# Side chain by side chain on a DJ-1/PfpI binder

The target is a DJ-1/PfpI domain-containing protein from Mycoplasmatota.

Target sequence: MKSVISEKNQAKEPRVVPSKRQIRIATIVATKSEDMELIVPTDLWRRAHFIVDLISIEKKNSVTLAHGTAIKCTQTIDKTNLKQYNAIFLPGGEGAMKFHLEPKLVEHLKMFNETQRYLMGICIAPLVFSKLDLLGKHKATCFPENQKELGANLDKSAKNVVVDGNFITAKAAGNVIEFALKVIEVLASKKEAETVAKKINYKKN

Starting minibinder: METLEEQLKRLAKAIDKANDNIPDDGNFDPKKIKVYAKLLKEFKKIFKKLKKKYKVPFSPIYYMYKVA

A model of the two together, with the target as the first chain:
């Protein structure tokens, strides 16, 4: 008798709807981009069934990273339709120092901000958002030694990963797994982030 | 009278069309950017109502892609 009402909590959940679309992330790559900050999120986001494209700002797809790893990017930025992506991710390393000088990247960072798409960065890369005056009133973090450069936009908490508005930022390579999992939580769901964390045997002590 | 789900599906399709109207070449028309931003803002507003009414496990952007 009483089971009819409790049984119908399932009627509140959305139906599974077939979808051809996946969350798409453009990861921007330069010579001397940080190896862990590039590769680890790429691995974890693909486990979450995101499409992650490595977009070279160099004139070629082959890029040598900060600590010597040679990779082949998906394509160069000149040949990329960036409006298809839901988020742009900027890894750190010395390579991030060139990002604010790339006109097509700068134009799309501004467009993503105006359209409320996600702008994500780690280590020194969040300074690109500050230099381009994209943060507005939003809080961010970055590499600890550079945090003064964020000025009023610095999140003063102890968090290693900061989510505020359409920005997701993190401190350094040692925080990259936590960062990548937070991005999965924000862009997809907490359950998906937990699934990926379990699959890689990530334990938070 | 549209349900919340029907409103969200209609908005998701309109957002797709608005994105197609943004040029590919970096010469972004501010008017077309504003159309996209307005539609996304409305989508998020309606999604918040859906989330209050139901237990929805997805982010608004993820849900948008599931229904479009």
């Amino acid at each position: 008798m009483k089971s009819v009402i409790s049984e119908k909590n399932q009627a509140k959940e959305p139906r599974v709807v077939p979808s051809k679309r996946q969350i798409r992330i453009a990861t921007i790559v330069a010579t001397k981009s940080e190896d862990m900050e590039l590769i680890v999120p790429t691995d974890l986001w693909r486990r979450a069934h995101f499409i992650v494209d490595l977009i070279s700002i160099e004139k070629k797809n082959s890029v040598t990273l900060a600590h010597g790893t040679a990779i082949k990017c998906t394509q160069t930025i000149d040949k990329t339709n960036l409006k298809q992506y839901n988020a742009i991710f900027l890894p750190g390393g010395e390579g991030a120092m060139k990002f604010h000088l790339e006109p097509k990247l700068v134009e799309h960072l501004k467009m993503f901000n105006e359209t409320q798409r996600y702008l994500m960065g780690i280590c020194i890369a969040p300074l690109v958002f500050s230099k381009l005056d994209l943060l507005g009133k939003h809080k961010a973090t970055c590499f600890p030694e550079n945090q003064k450069e964020l000025g009023a936009n610095l999140d003063k908490s102890a968090k290693n990963v900061v989510v505020d508005g359409n920005f997701i930022t993190a401190k350094a390579a040692g925080n990259v797994i936590e960062f990548a999992l937070k991005v999965i939580e924000v862009l997809a769901s907490k359950k998906e982030a937990e699934t990926v964390a379990k699959k890689i045997n990530y334990k938070k002590n | 009278m549209e349900t919340l789900e029907e409103q969200l599906k209609r908005l998701a399709k309109a957002i797709d069309k608005a994105n197609d109207n943004i040029p590919d070449d970096g010469n972004f028309d501010p008017k077309k950017i504003k159309v996209y931003a307005k539609l996304l803002k409305e989508f998020k507003k309606i999604f918040k109502k859906l989330k209050k009414k139901y237990k929805v496990p997805f982010s608004p952007i993820y849900y948008m892609y599931k229904v479009a």

Every structure and binding effect here is predicted by computer, and none has been measured in a lab.

## The first loop and the helical contacts

Do P23Q and I33L together do anything to binding? Yes, they are predicted to strengthen it, and this variant becomes the parent, the design that later changes build on. In the binder's first loop, Q23 only grazes the target's K83, as the proline did. In helix 2, I33 rests on the target's M111, E114 and T115, and L33 keeps the last two. The contacts don't explain the gain, and neither change can take the credit alone.

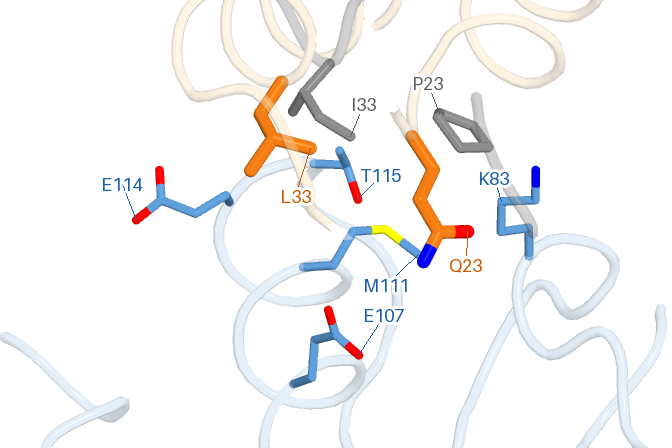
P23Q and I33L near the target's K83, M111 and T115, with old side chains in gray, new ones in orange and target residues in blue. Throughout, dashed lines are the polar contacts of just the one model drawn; a bond that most other predictions lack is treated as absent in the text.

Does the Y62W variant show higher affinity than the parent? No, its predicted affinity is lower, so tyrosine stays. From binder helix 3, Y62 packs against the target's V16, I23 and A188. Tryptophan keeps I23 and A188 but loses V16, and new contacts with the target's I5 and S19 elsewhere don't compensate. The larger ring may fit this nonpolar patch less well.

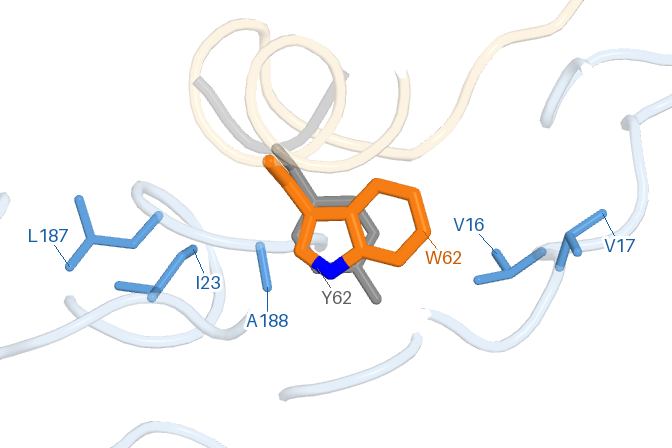
Y62W beside the target's V16, I23 and A188.

Should N19D and Q23R go into the next round? No, they seem to undermine predicted binding severely, leaving no reliable bound structure. In the parent, N19 of helix 1 hydrogen-bonds to the target's R117 and the backbone of K83. Aspartate lacks the amide's hydrogen-bond donor, while arginine at binder position 23 puts a positive charge near that same lysine. Either could be responsible.

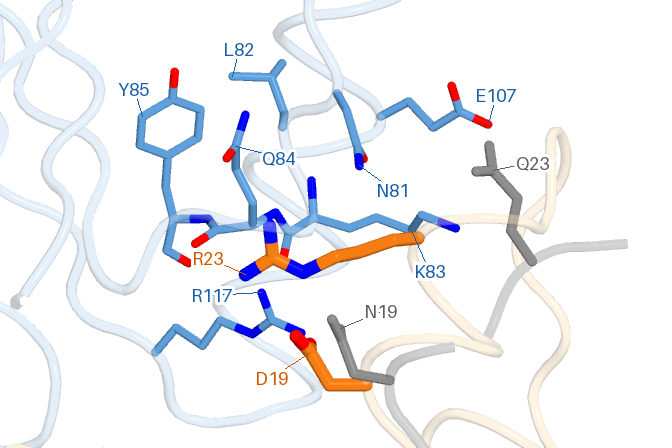
N19D and Q23R near the target's K83 and R117, with the variant laid onto the parent's pose.

## The second loop and its flanking helices

Do V56N and P57Q make the binder hold the target better? No, it is predicted to bind worse, and both are dropped. In the loop before helix 3, position 56 has no lasting target contact either way, and Q57 only brushes the target's A188 and S189, as P57 does. The binder shifts, and its D24 gains a hydrogen bond to the target's H108. With so little difference in local contacts, the cost may lie in the loop's shape.

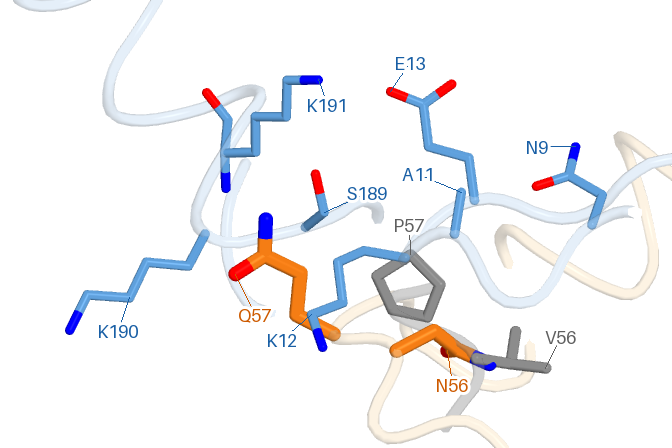
V56N and P57Q near the target's E13, S189 and K190.

What do N19Q and K55N do to binding? They weaken it in the prediction, so the parent stands. The binder's Q19 keeps asparagine's hydrogen bonds to the target's R117 and K83 backbone, and loop position 55 makes no consistent contact before or after. The binder moves, however: its Q23 reaches the target's Q84, and its L33 leaves E114. A longer side chain might need that movement to make the same bonds, though this step can't separate the two changes.

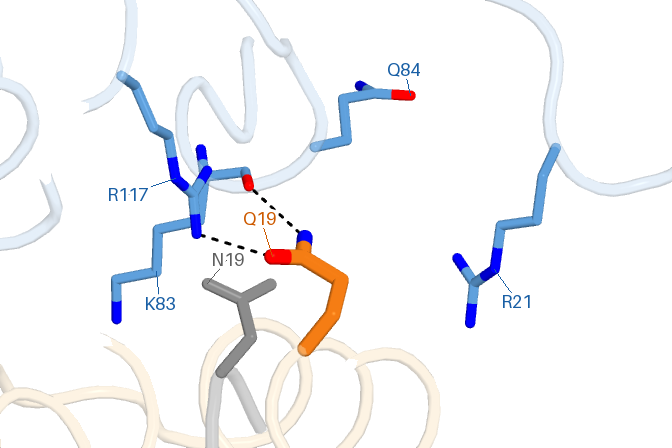
N19Q with the target's K83, Q84 and R117.

Is affinity enhanced with P57V alone? No, the computed affinity is diminished, and proline stays. Valine skims the target's A188 and S189 much as proline does, plus E13. As the binder repositions, its S59 gains a hydrogen bond to the target's V186 backbone, but its L33 loses T115 and its I61 loses the target's I23. Proline restricts the backbone, so it probably helps by holding the loop in a useful shape.

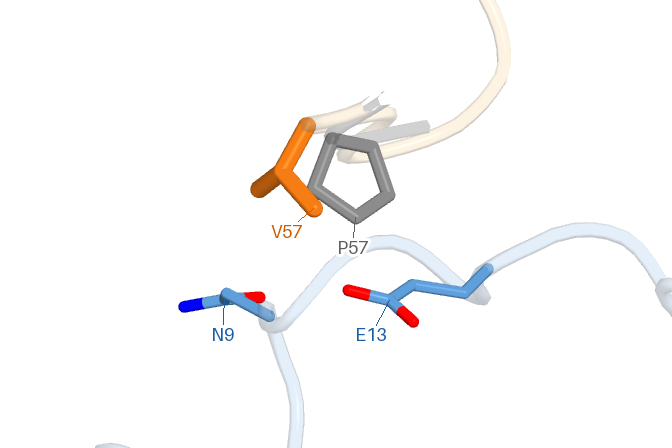
P57V near the target's N9 and E13.

Is K66R worth taking forward? It's optional, since predicted binding seems unaffected, and the parent keeps its lysine. This helix 3 residue trades packing on the target's V16 for packing on V4, while the binder's Y36 loses contact with R117. Both side chains are long, flexible and positive, which may make them interchangeable here.

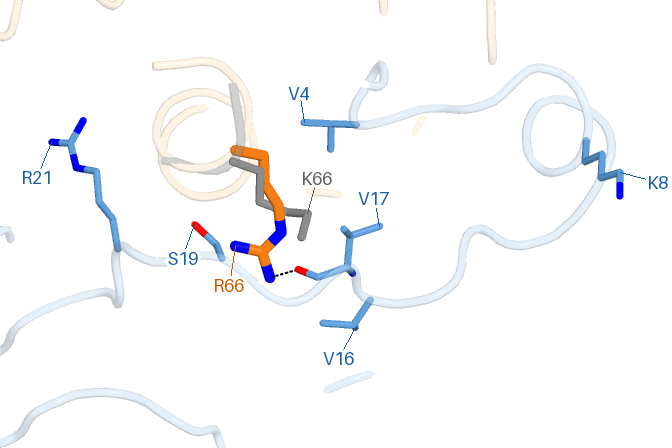
K66R among the target's V4, V16, S19 and R21.

Does S59W improve the binder's grip? No, predicted binding is far worse, with no dependable placement on the target, and the change is discarded. In the parent, S59 sits in the second loop against the target's L187 and A188. Its hydroxyl bonds to the L187 backbone, and its own backbone bonds to that of A188. Tryptophan removes the hydroxyl and probably cannot fit where the chains run so close.

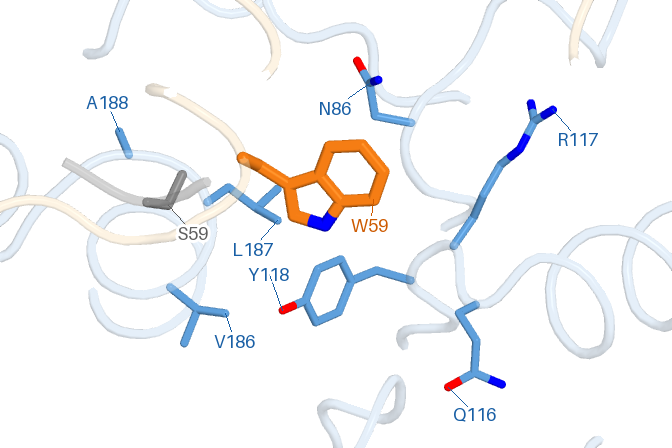
S59W by the target's L187 and A188, with the variant laid onto the parent's pose.

Do E5R and Y36R affect binding at all? Yes, they are predicted to weaken it drastically, yielding no trustworthy complex, so neither is kept. The binder's E5, in helix 1, has no regular partner on the target, whereas Y36, in helix 2, lies against the target's T115 and R117. Replacing that ring with a positive charge beside another arginine is the likelier problem, though neither change is tested alone.

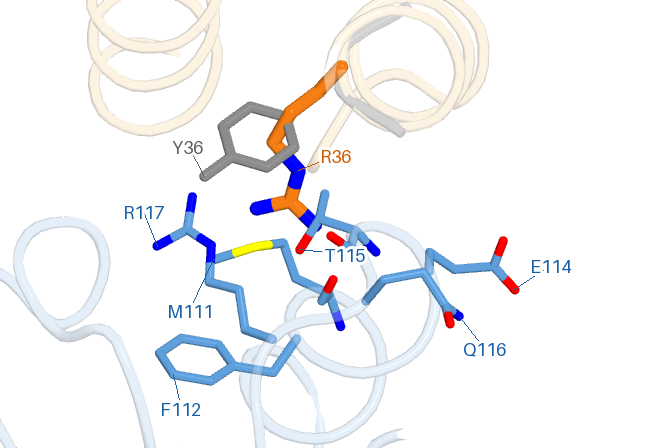
Y36R near the target's T115 and R117, with the variant laid onto the parent's pose.

Does the variant with N19S and L40F have greater affinity than the parent? No, its predicted affinity is greatly diminished, no convincing pose emerges, and it is set aside. Serine may be too short to span the target's K83 backbone and R117 as the binder's N19 does. Phenylalanine in helix 2 may also crowd the target's Q116, where L40 rests.

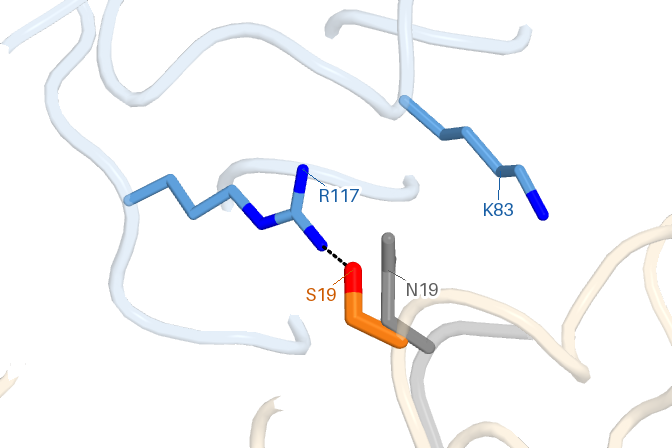
N19S with the target's K83 and R117.

Should S59M be carried forward? No, it seems to undermine modelled binding. The binder shifts, and methionine merely brushes the target's S189, giving up serine's packing and hydrogen bonds at L187 and A188. As with tryptophan, the likely trouble is a larger side chain that lacks the hydroxyl.

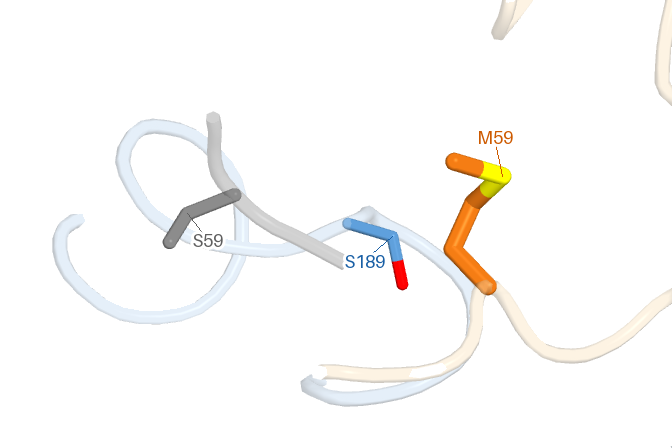
S59M near the target's S189, with the parent laid onto the new pose.

## Around the target's K83 and A188

Does Q23D make the binder bind better? Yes, predicted binding goes up, and this variant is the new parent. Where the binder's glutamine hardly meets the target's K83, aspartate forms a salt bridge with it and adds a hydrogen bond to the target's N81. A short acidic side chain appears well suited to this neighborhood of a positive lysine and a polar amide.

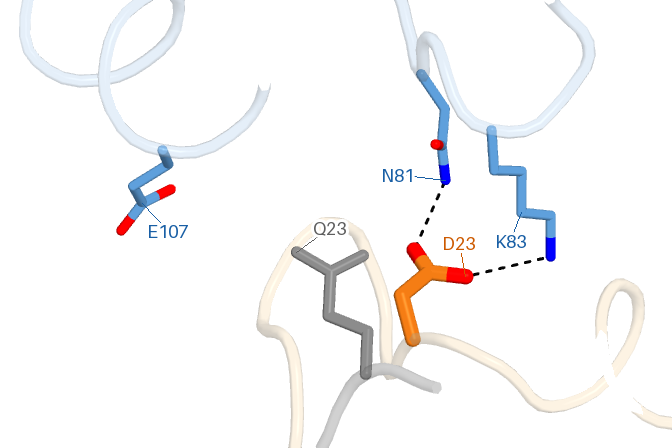
Q23D with the target's N81, K83 and E107.

Does Y62K change binding? Yes, it is expected to weaken it, so tyrosine stays again. Lysine still touches the target's A188, but the binder shifts. Its N19 and I22 gain backbone hydrogen bonds to the target's K83 and its F28 gains packing on E107, while I22 loses its packing on K83 and D23 loses the salt bridge. Taken with Y62W, this suggests that tyrosine's particular size and shape help seat helix 3.

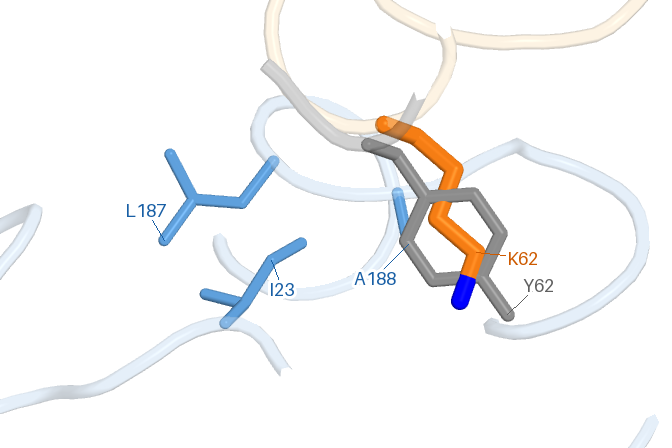
Y62K beside the target's I23, L187 and A188.

Do L33I and P57D give higher affinity than the parent? No, predicted affinity falls, and both are left behind. The binder's I33 covers the same target residues that L33 does in this parent: M111, E114 and T115. Its D57 packs against the target's S189 and K190 and hydrogen-bonds to the backbone of K190 and K191. Around the target's K83, the same contacts come and go as with Y62K, including the lost D23 salt bridge. Extra contacts evidently don't guarantee a gain, and losing the proline may again contribute.

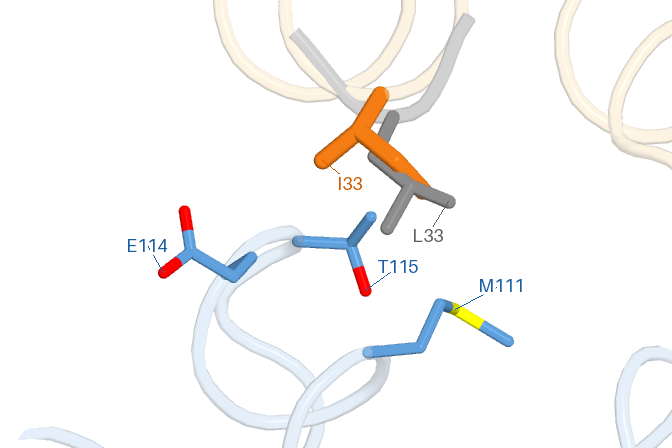
L33I against the target's M111, E114 and T115.

Do D23A and S59L belong in the next round? No, they seem to undermine predicted binding badly, and the binder finds no credible pose. Alanine cannot make D23's bonds to the target's N81 and K83, and leucine cannot supply S59's hydroxyl to the L187 backbone. The damage can't be apportioned, but it agrees with the other bulky replacements at binder position 59.

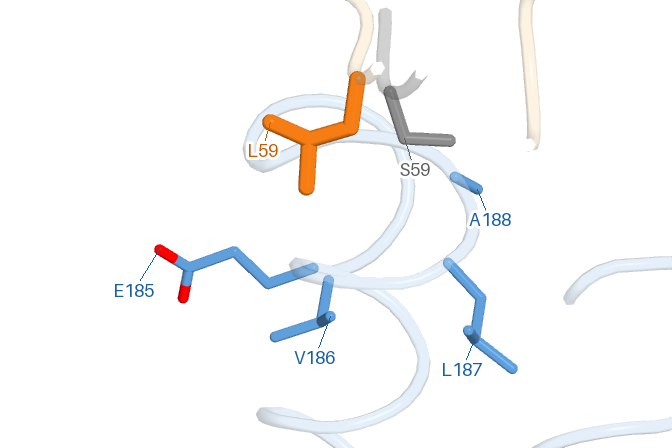
S59L near the target's V186, L187 and A188, with the variant laid onto the parent's pose.

## Helix 1 and the first loop

Does D16G help the binder hold on? No, it is predicted to bind far worse, and aspartate stays. The binder's D16, in helix 1, forms a salt bridge with the target's R21, whereas glycine makes no stable contact. Added packing between the binder's F28 and the target's E107 doesn't make up for it. The missing charge pair is the natural explanation, and glycine may also loosen the helix.

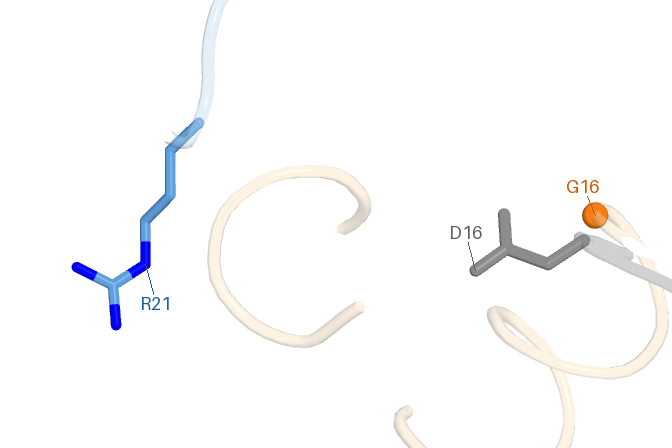
D16G opposite the target's R21.

Does D25W do anything to binding? Yes, it is predicted to strengthen it, and the change is kept. The binder's D25, in the first loop, has no steady hold on the target, but tryptophan lies against the target's K79, T80 and N81. The pose adjusts: the binder's N19 and I22 gain backbone hydrogen bonds to K83, its D24 gains a hydrogen bond to N81, and D23 gives up its salt bridge. The broad ring probably helps by covering target surface that aspartate leaves unused.

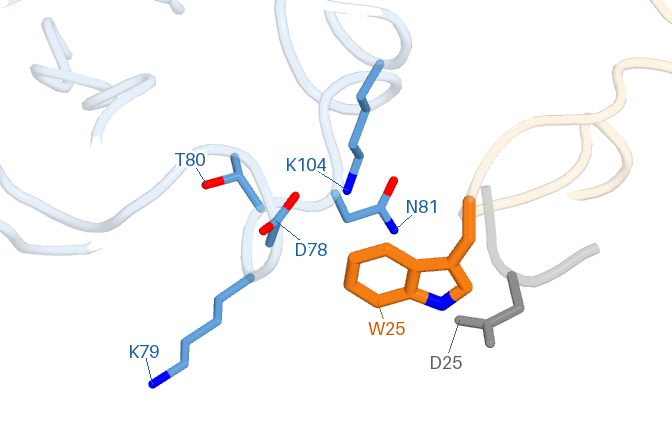
D25W with the target's K79, T80, N81 and K104.

## What this target wants

The D25W variant is the best design overall, carrying P23D, D25W and I33L relative to the start. It is predicted to bind far better than the starting design, with a confidently modelled interface.

Final sequence: METLEEQLKRLAKAIDKANDNIDDWGNFDPKKLKVYAKLLKEFKKIFKKLKKKYKVPFSPIYYMYKVA

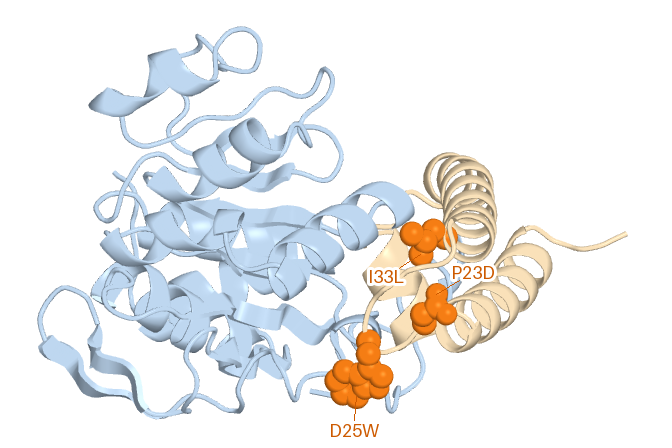
The final complex, with the target in pale blue, the binder in pale orange and side chains that differ from the start as orange spheres.

The predictions favor acidic side chains facing the target's basic ones. The binder's D16 pairs with R21, and an acid in the first loop pairs with K83, a role that passes from D23 to D24 in the final model. Backbone groups of the binder's N19, D20 and I22 also hold K83, and N19's amide links its backbone to R117. Every variant lacking that asparagine fares worse, though each carries a second change.

Around these polar contacts, the models favor aromatic and nonpolar packing. The binder's W25 covers the target's K79 to N81, while F28, L33, Y36 and L40 line the stretch from E107 to R117. In helix 3, I61 meets the target's I23 and Y118, Y62 meets A188, and Y65 packs on R21 to I23 and hydrogen-bonds to N86. Several of these are never varied, so their value is inferred from contacts alone.

The second loop does best with proline at 57 and a small serine at 59, close to the target's L187 and A188 backbone. Binder position 66 tolerates lysine or arginine. The predictions argue against bulk at 59, glycine at 16, and tryptophan or lysine at 62, and more tentatively against arginine at 23 or 36, where it would face the target's own positive charges.